The target is the transcription antitermination protein NusB from Alicyclobacillaceae.

Target sequence: MLTRHEMRERALQALYQIDLGGASPQQAVVDVLAEDDNVQIRTVGYVQELVSGVSINLDVVDTVLKQALEGWQLDRVASVERNILRLAVYEIMVERDLDIATILDEAVRLAKDFSGNESGRFVNGVLAKVISIHPDREVLAQSVWKTITPEDDSEPGH

Starting minibinder sequence: MKKKLSKKFVLYVPRLGGFIIIAITNKPLTEEEIRAQYKEANEYYGDYFSEEDYEEVLKAIEEKKDYVEYLFQ

Modelled complex:
């Protein structure tokens, strides 16, 4: 069974493949989990929900990031850092069971693991700004489409 | 290119424009195991899947014999 940190690593890898390689979200999820033995719903569901959720809500997630970057273009952010930020912003919007401090810690861990300490400081600074601009998670969450929750919950067209 | 061929089996529920993955295994599942995995996935999603969804899963398996084969390291 993968830990939550390991599942976030898989989600980041999938988002990176989508961003640079053009893979579909479903194909990316299968690819990043194919190295693991006997993946059950609690693992694939977690990873799949993160990857698909970011992908469907990319415009909203990127709009939030652009606000926190204050004129710095998101396209100029390194791809690993950009996708870590996308994942963290999405988690802030939808993962009510996770404290914001936990989400930031995990994002900084990913940045340090994949890019180094300078990347961790950058990611922390951007996410701190996101939280400063959007202190109420519930207001921020109103703009989010969920990919796997029932379509019958009256959230139209994705 | 990918290194070593490794066969994986993806259990999924078809959806318009894609699919929802519910398990990835090293071996094909028996019908009893598929039903158990589907039940667990349905509980995970709060009874989101219908009986028609389950019937489509069984139909796809009967038509293909295998689910999906992957090439990776």
């Amino acid at each position: 069974m993968l830990t939550r940190h390991e599942m976030r690593e898989r989600a980041l890898q999938a988002l990176y493949q989508i961003d640079l390689g053009g893979a579909s979200p479903q194909q990316a999820v299968v690819d990043v989990l194919a190295e693991d033995d006997n993946v059950q719903i609690r693992t694939v569901g977690y990873v799949q929900e993160l990857v698909s959720g970011v992908s469907i809500n990319l415009d909203v997630v990127d709009t939030v990031l652009k606000q926190a970057l204050e004129g710095w273009q998101l396209d100029r952010v390194a791809s690993v850092e950009r996708n870590i930020l996308r994942l963290a912003v999405y988690e802030i919007m939808v993962e009510r069971d996770l404290d914001i401090a936990t989400i930031l810690d995990e994002a900084v861990r990913l940045a340090k693991d994949f890019s180094g300490n300078e990347s961790g400081r950058f990611v922390n600074g951007v996410l701190a700004k996101v939280i400063s601009i959007h202190p109420d998670r519930e207001v921020l969450a109103q703009s989010v489409w969920k990919t796997i929750t029932p379509e019958d919950d009256s959230e139209p067209g994705h | 290119m990918k290194k070593k061929l490794s066969k994986k089996f993806v259990l999924y529920v078809p959806r318009l424009g894609g699919f929802i993955i519910i398990a990835i295994t090293n071996k094909p599942l028996t019908e009893e195991e598929i039903r158990a995995q589907y039940k667990e996935a349905n509980e995970y999603y709060g009874d989101y899947f219908s009986e028609e969804d389950y019937e489509e899963v069984l139909k796809a398996i009967e038509e293909k014999k295998d689910y999906v084969e992957y090439l990776f390291q």

Every structure and binding outcome here comes from computation, and nothing was measured.

Step 1. Binder Ile22, on the second strand, pairs backbones with target Ile41 and packs against it, while Glu40, on the binder's helix, also touches that residue. Evaluate the effect of Ile22→Ser with Glu40→Tyr on predicted affinity.

Result: Predicted affinity decreases sharply, and no reliable pose emerges. Serine may strip away nonpolar packing, or tyrosine may crowd the site.

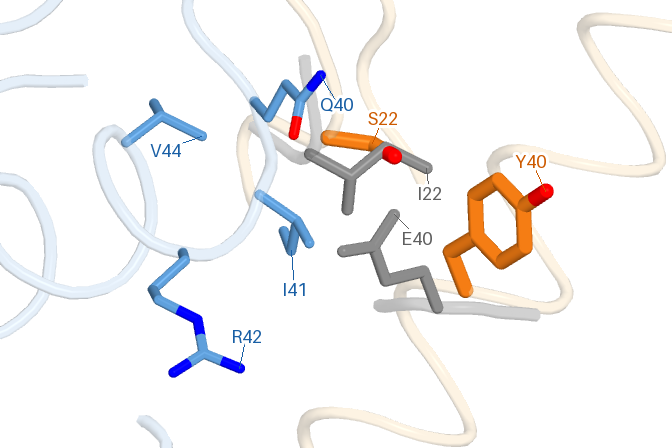
Ile22→Ser and Glu40→Tyr near target Gln40, Ile41, Arg42 and Val44, with old side chains gray, new ones orange and target residues blue. Each close-up shows one of several predicted models, with close polar atoms joined by dashes; the text goes by what most predictions agree on, which may be fewer bonds.

Step 2. In the binder's loops, Phe19 rests against target Gln26 and Lys64 makes no lasting target contact. What is your best estimate of how Phe19→Pro with Lys64→Gly changes binding?

Result: It strengthens, by this estimate, and the pair enters the baseline. Pro19 keeps the contact and Gly64 makes none. Binder Ile21 gains target Gln26, while binder Phe72 leaves target Ala34. More favorable loop shapes are possible, but neither swap can be credited alone.

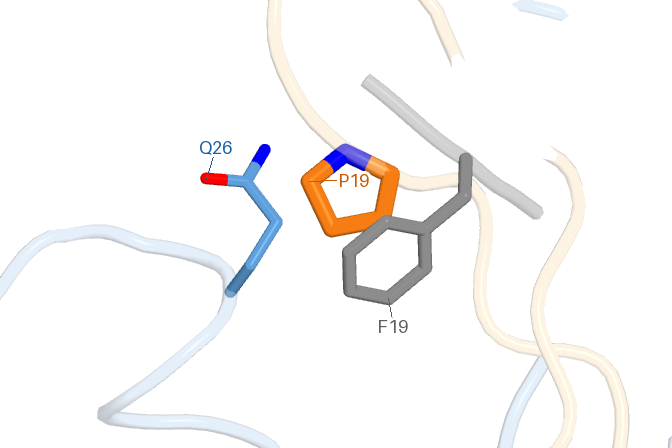
Phe19→Pro beside target Gln26.

Step 3. Gln37, on the binder's helix, grazes target Gln40. How would you describe the impact of Gln37→Glu on binding?

Result: Negative, most likely. Glu37 holds no steady contact, although binder Ile21 now packs against target Gln48. These small changes do not explain the predicted loss.

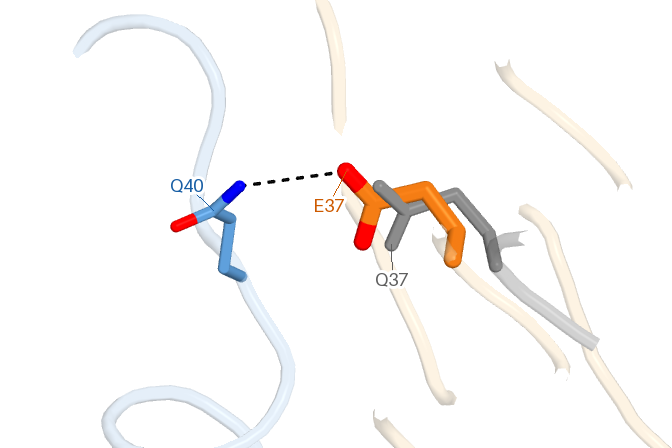
Gln37→Glu near target Gln40.

Step 4. The binder's helical Tyr45 packs against target Ile41 and Ile148. Tyr70, on its third strand, touches target Asp31 and Ala34 and hydrogen-bonds to the aspartate. Does the Tyr45→Val, Tyr70→His variant bind less or more avidly than the baseline?

Result: Far less avidly, as modelled. Neither replacement stays in touch with the target, though binder Ile21 gains target Gln48. Both shorter side chains probably lack the necessary reach.

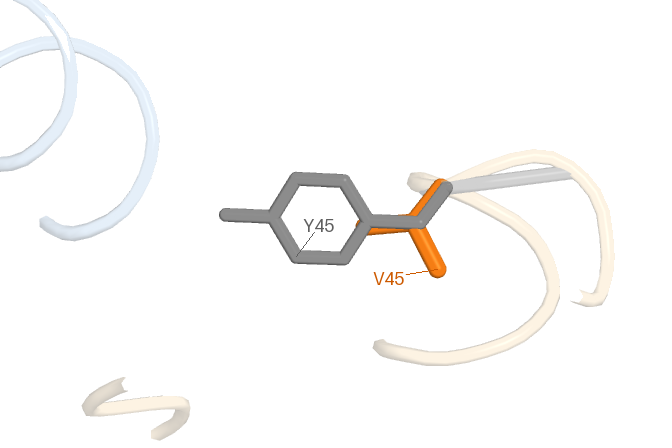
Tyr45→Val, with the old binder laid onto the new pose and no target residue close enough to draw.

Step 5. Ile24, on the binder's second strand, packs against target Val30 and Leu33 and pairs backbones with Val39. Binder Glu40 touches target Ile41. Tell me plainly whether Ile24→Ala with Glu40→Leu helps or harms binding.

Result: It harms predicted binding greatly, leaving no dependable pose. Alanine probably underfills the nonpolar patch, though leucine may contribute too.

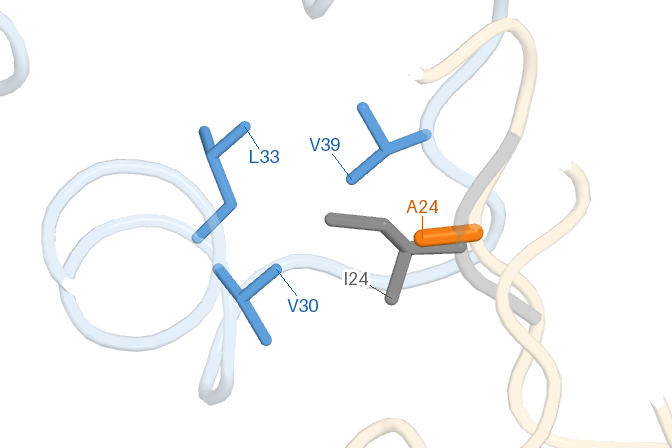
Ile24→Ala with target Val30, Leu33 and Val39.

Step 6. On the binder's helix, Ala41 and Tyr45 both touch target Ile41, and the tyrosine also reaches target Ile148. Evaluate the effect of Ala41→Phe with Tyr45→Thr on affinity.

Result: Computed affinity drops steeply, and the binder cannot be placed with confidence. The pair may add bulk where space is tight while removing it where reach matters.

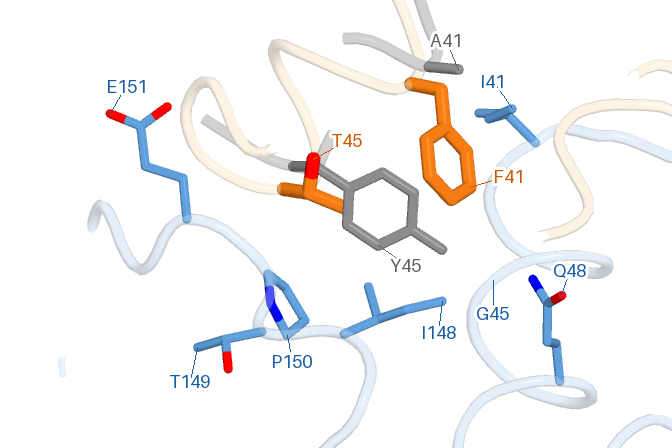
Ala41→Phe and Tyr45→Thr near target Ile41, Gln48 and Ile148.

Step 7. Lys8, on the binder's first strand, hydrogen-bonds to the backbone of target Ala34 and Asp36 and packs against the alanine. Would you estimate that Lys8→His strengthens, weakens or preserves binding?

Result: Weakens, by this estimate. His8 retains only the packing, and backbone hydrogen bonds from binder Ile22 to target Ile41 and binder Asn26 to target Asn38 also disappear. Lysine's long, flexible chain probably reaches carbonyls that histidine cannot.

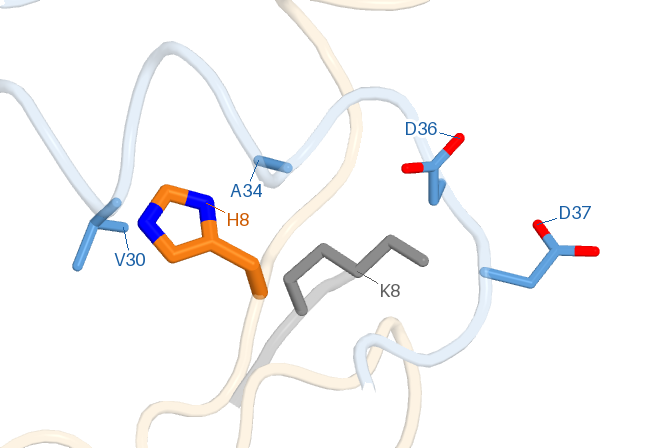
Lys8→His near target Ala34 and Asp36.

Step 8. Ile21, on the binder's second strand, packs against target Gln26, Val29 and Val44, and its backbone hydrogen-bonds to Gln48. Binder Ala41 touches target Ile41. What impact would Ile21→Thr with Ala41→Met have on binding?

Result: Strongly negative, most likely. Thr21 keeps only target Val44 and the backbone bond. Met41 touches target Ile41 and Val44, and binder Tyr45 gains a hydrogen bond to target Gln48, but binder Ile22 and Asn26 lose their holds on target Ile41 and Asn38. Reduced nonpolar packing and crowding by methionine are both plausible causes.

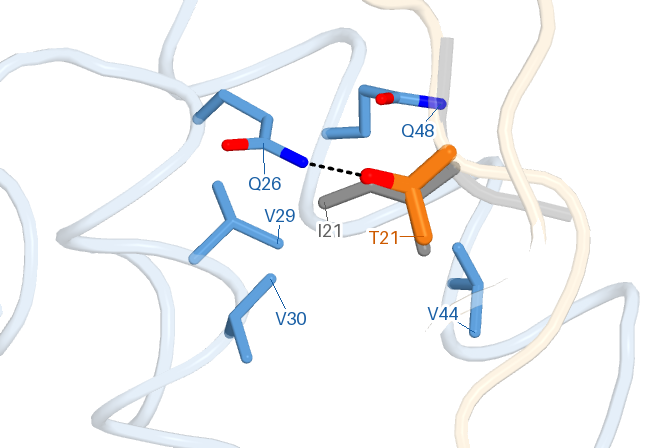
Ile21→Thr with target Gln26, Val29, Val30, Val44 and Gln48.

Step 9. On the binder's second strand, Ala23 brushes target Val39 and Val44, while Ile24 sits against target Val30 and Leu33 and pairs with Val39. May I ask whether the Ala23→Leu, Ile24→Leu variant binds less or more avidly than the baseline?

Result: Much less avidly, by prediction, with no trustworthy pose. Both replacements are hydrophobic, so shape is the likelier problem: Leu23 may be too large, or Leu24 may fit poorly.

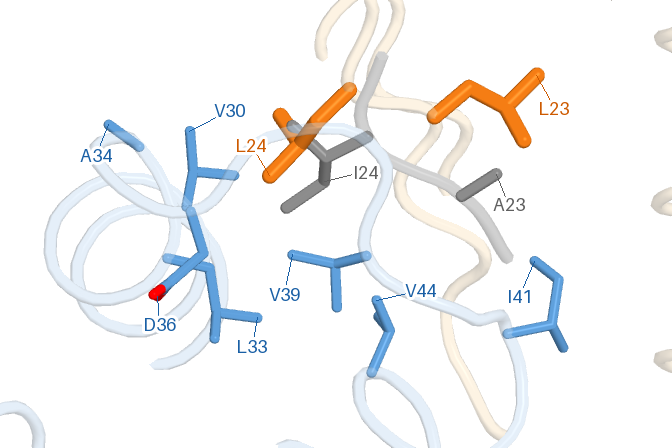
Ala23→Leu and Ile24→Leu near target Val30, Leu33, Val39 and Val44.

Step 10. Tyr67, on the binder's third strand, has no persistent target contact. Does Tyr67→Glu help or harm binding?

Result: It helps, as computed, and joins the baseline. Glu67 makes no steady contact either, so the effect is presumably indirect. Binder Tyr45 gains a hydrogen bond to target Gln48 and binder Phe72 settles against target Ala34 and Glu35, while binder Lys8 stops packing against Ala34.

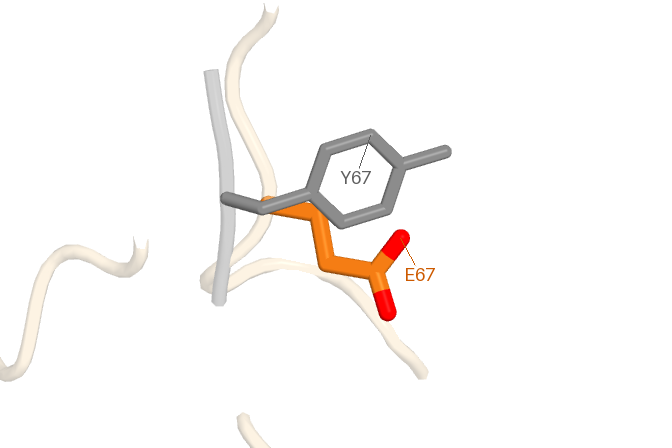
Tyr67→Glu, with no target residue near enough to draw.

Step 11. Binder Gln37 still only skims target Gln40. Evaluate the effect of Gln37→Glu on affinity in the updated baseline.

Result: There is no discernible effect on predicted affinity, and the swap is not kept. Glu37 hydrogen-bonds to target Gln40, but binder Ile22 and Glu40 stop packing against target Ile41, perhaps cancelling the gain. Glutamate here improves neither baseline.

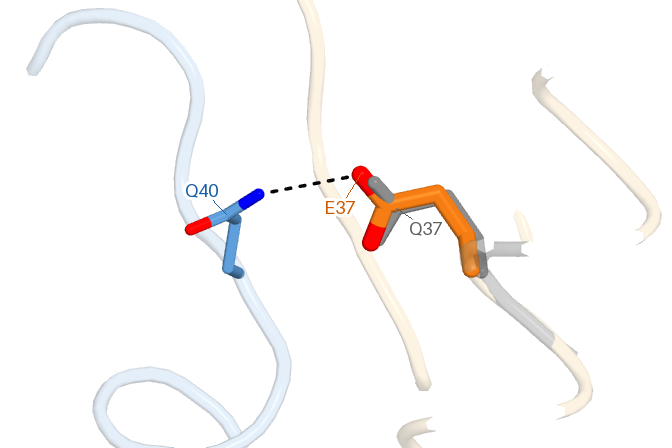
Gln37→Glu beside target Gln40.

Step 12. The binder's helical Glu40 lies against target Ile41. Could you estimate whether Glu40→Ala strengthens, weakens or preserves binding?

Result: Preserves it, by this estimate, and the baseline stands. Ala40 scarcely reaches target Ile41, suggesting that the glutamate's contact adds little. Whether the larger residues of steps 1 and 5 are tolerated remains open.

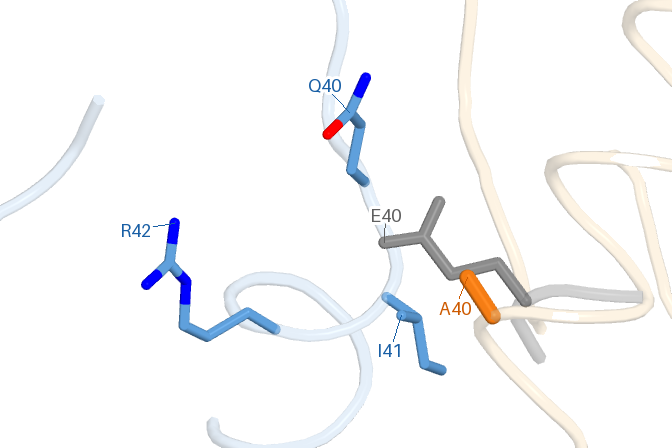
Glu40→Ala near target Gln40, Ile41 and Arg42.

Step 13. Binder Ile24 packs against target Val30 and Leu33 and pairs with Val39. Phe72, on the binder's third strand, covers target Ala34 and Glu35. How would you describe the impact of Ile24→Ala with Phe72→Leu?

Result: Very negative for binding, most likely. The pose shifts, Ala24 merely grazes target Leu33 and Asn38, and Leu72 loses contact. Binder Tyr45 and Tyr70 lose their hydrogen bonds and binder Glu40 its packing, while binder Lys8 and Ile21 add packing. Shrinking both hydrophobic side chains probably unseats the sheet.

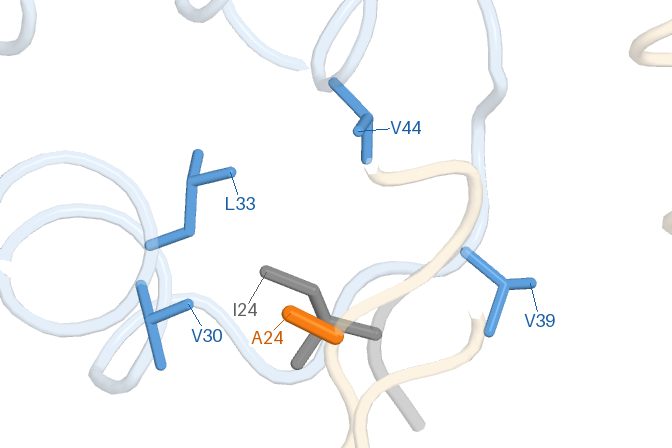
Ile24→Ala with target Val30, Leu33, Val39 and Val44.

Step 14. Binder Ile21 now contacts target Gln26, Val29, Val30 and Val44, with a backbone hydrogen bond to Gln48. Does the Ile21→Ser variant bind less or more avidly than the baseline?

Result: Far less avidly, in the model, and no convincing pose remains. A small polar side chain probably cannot fill this valine-lined site, which also fits the threonine result in step 8.

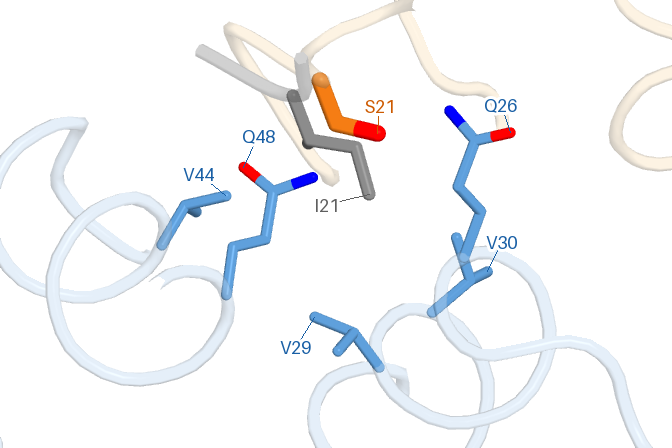
Ile21→Ser among target Gln26, Val29, Val30, Val44 and Gln48.

Step 15. On the binder's second strand, Ile20 touches target Ile148, and Ile24 meets target Val30, Leu33 and Val39. Tell me plainly whether Ile20→Thr with Ile24→Tyr helps or harms binding.

Result: It harms predicted binding severely, and the pose becomes uncertain. Threonine offers less nonpolar surface, and tyrosine may overfill the space that isoleucine occupies.

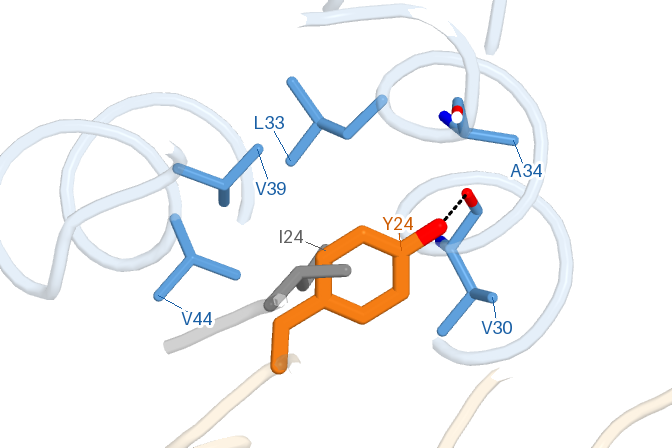
Ile24→Tyr near target Val30, Leu33, Ala34 and Val39.

Step 16. Binder Tyr45 hydrogen-bonds to target Gln48 and packs against Ile148 and Thr149. Evaluate the effect of Tyr45→Lys on affinity.

Result: Predicted affinity decreases greatly. Lys45 makes no lasting contact, and new contacts from binder Lys8 to target Ala34 and from binder Pro19 and Ile21 to target Gln48 do not compensate. Since valine and threonine also lack the ring, broad aromatic packing may be what this position needs.

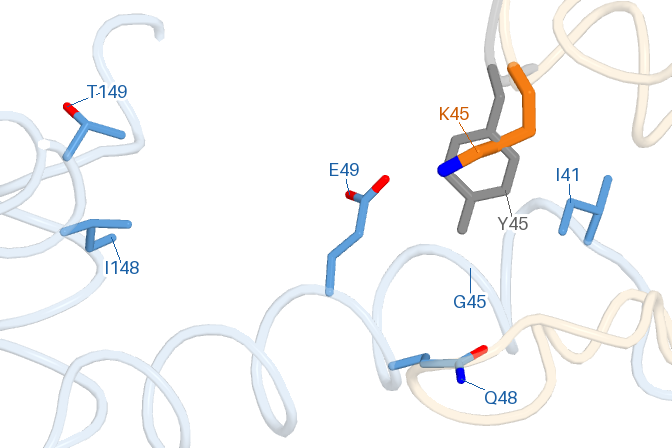
Tyr45→Lys near target Gln48, Ile148 and Thr149.

The best design carries Phe19→Pro, Lys64→Gly and Tyr67→Glu. It is predicted to bind far better than the start, with a confidently modelled interface.

Final sequence: MKKKLSKKFVLYVPRLGGPIIIAITNKPLTEEEIRAQYKEANEYYGDYFSEEDYEEVLKAIEEGKDEVEYLFQ

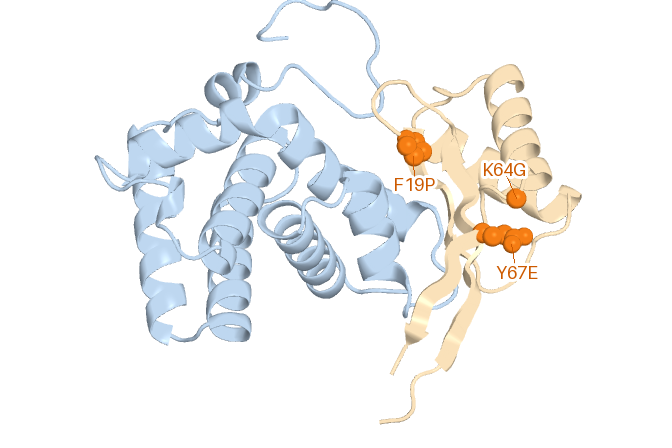
The whole final complex, with the target pale blue, the binder pale orange and side chains that differ from the start as orange spheres.

The predictions favor a binder strand that pairs with the backbone of target Val39 and Ile41 and presents branched hydrophobic side chains. The clearest case is binder Ile21, against target Val29, Val30 and Val44. Binder Ile22 on target Ile41 and binder Ile24 on target Val30 and Leu33 also look important, although they were changed only in pairs.

Around this core, the models favor binder Tyr45 reaching target Gln48 and Ile148, and binder Lys8 bonding to the target backbone near Ala34. Paired swaps tentatively support keeping the binder's Tyr70 and Phe72 rings and its small Ala23 and Ala41, while its Glu40 can give way to alanine. The predictions argue against shrinking the main hydrophobic contacts or making them polar, and probably against adding bulk between them. The predicted gains come from swaps at the rim or away from the interface that leave this core intact.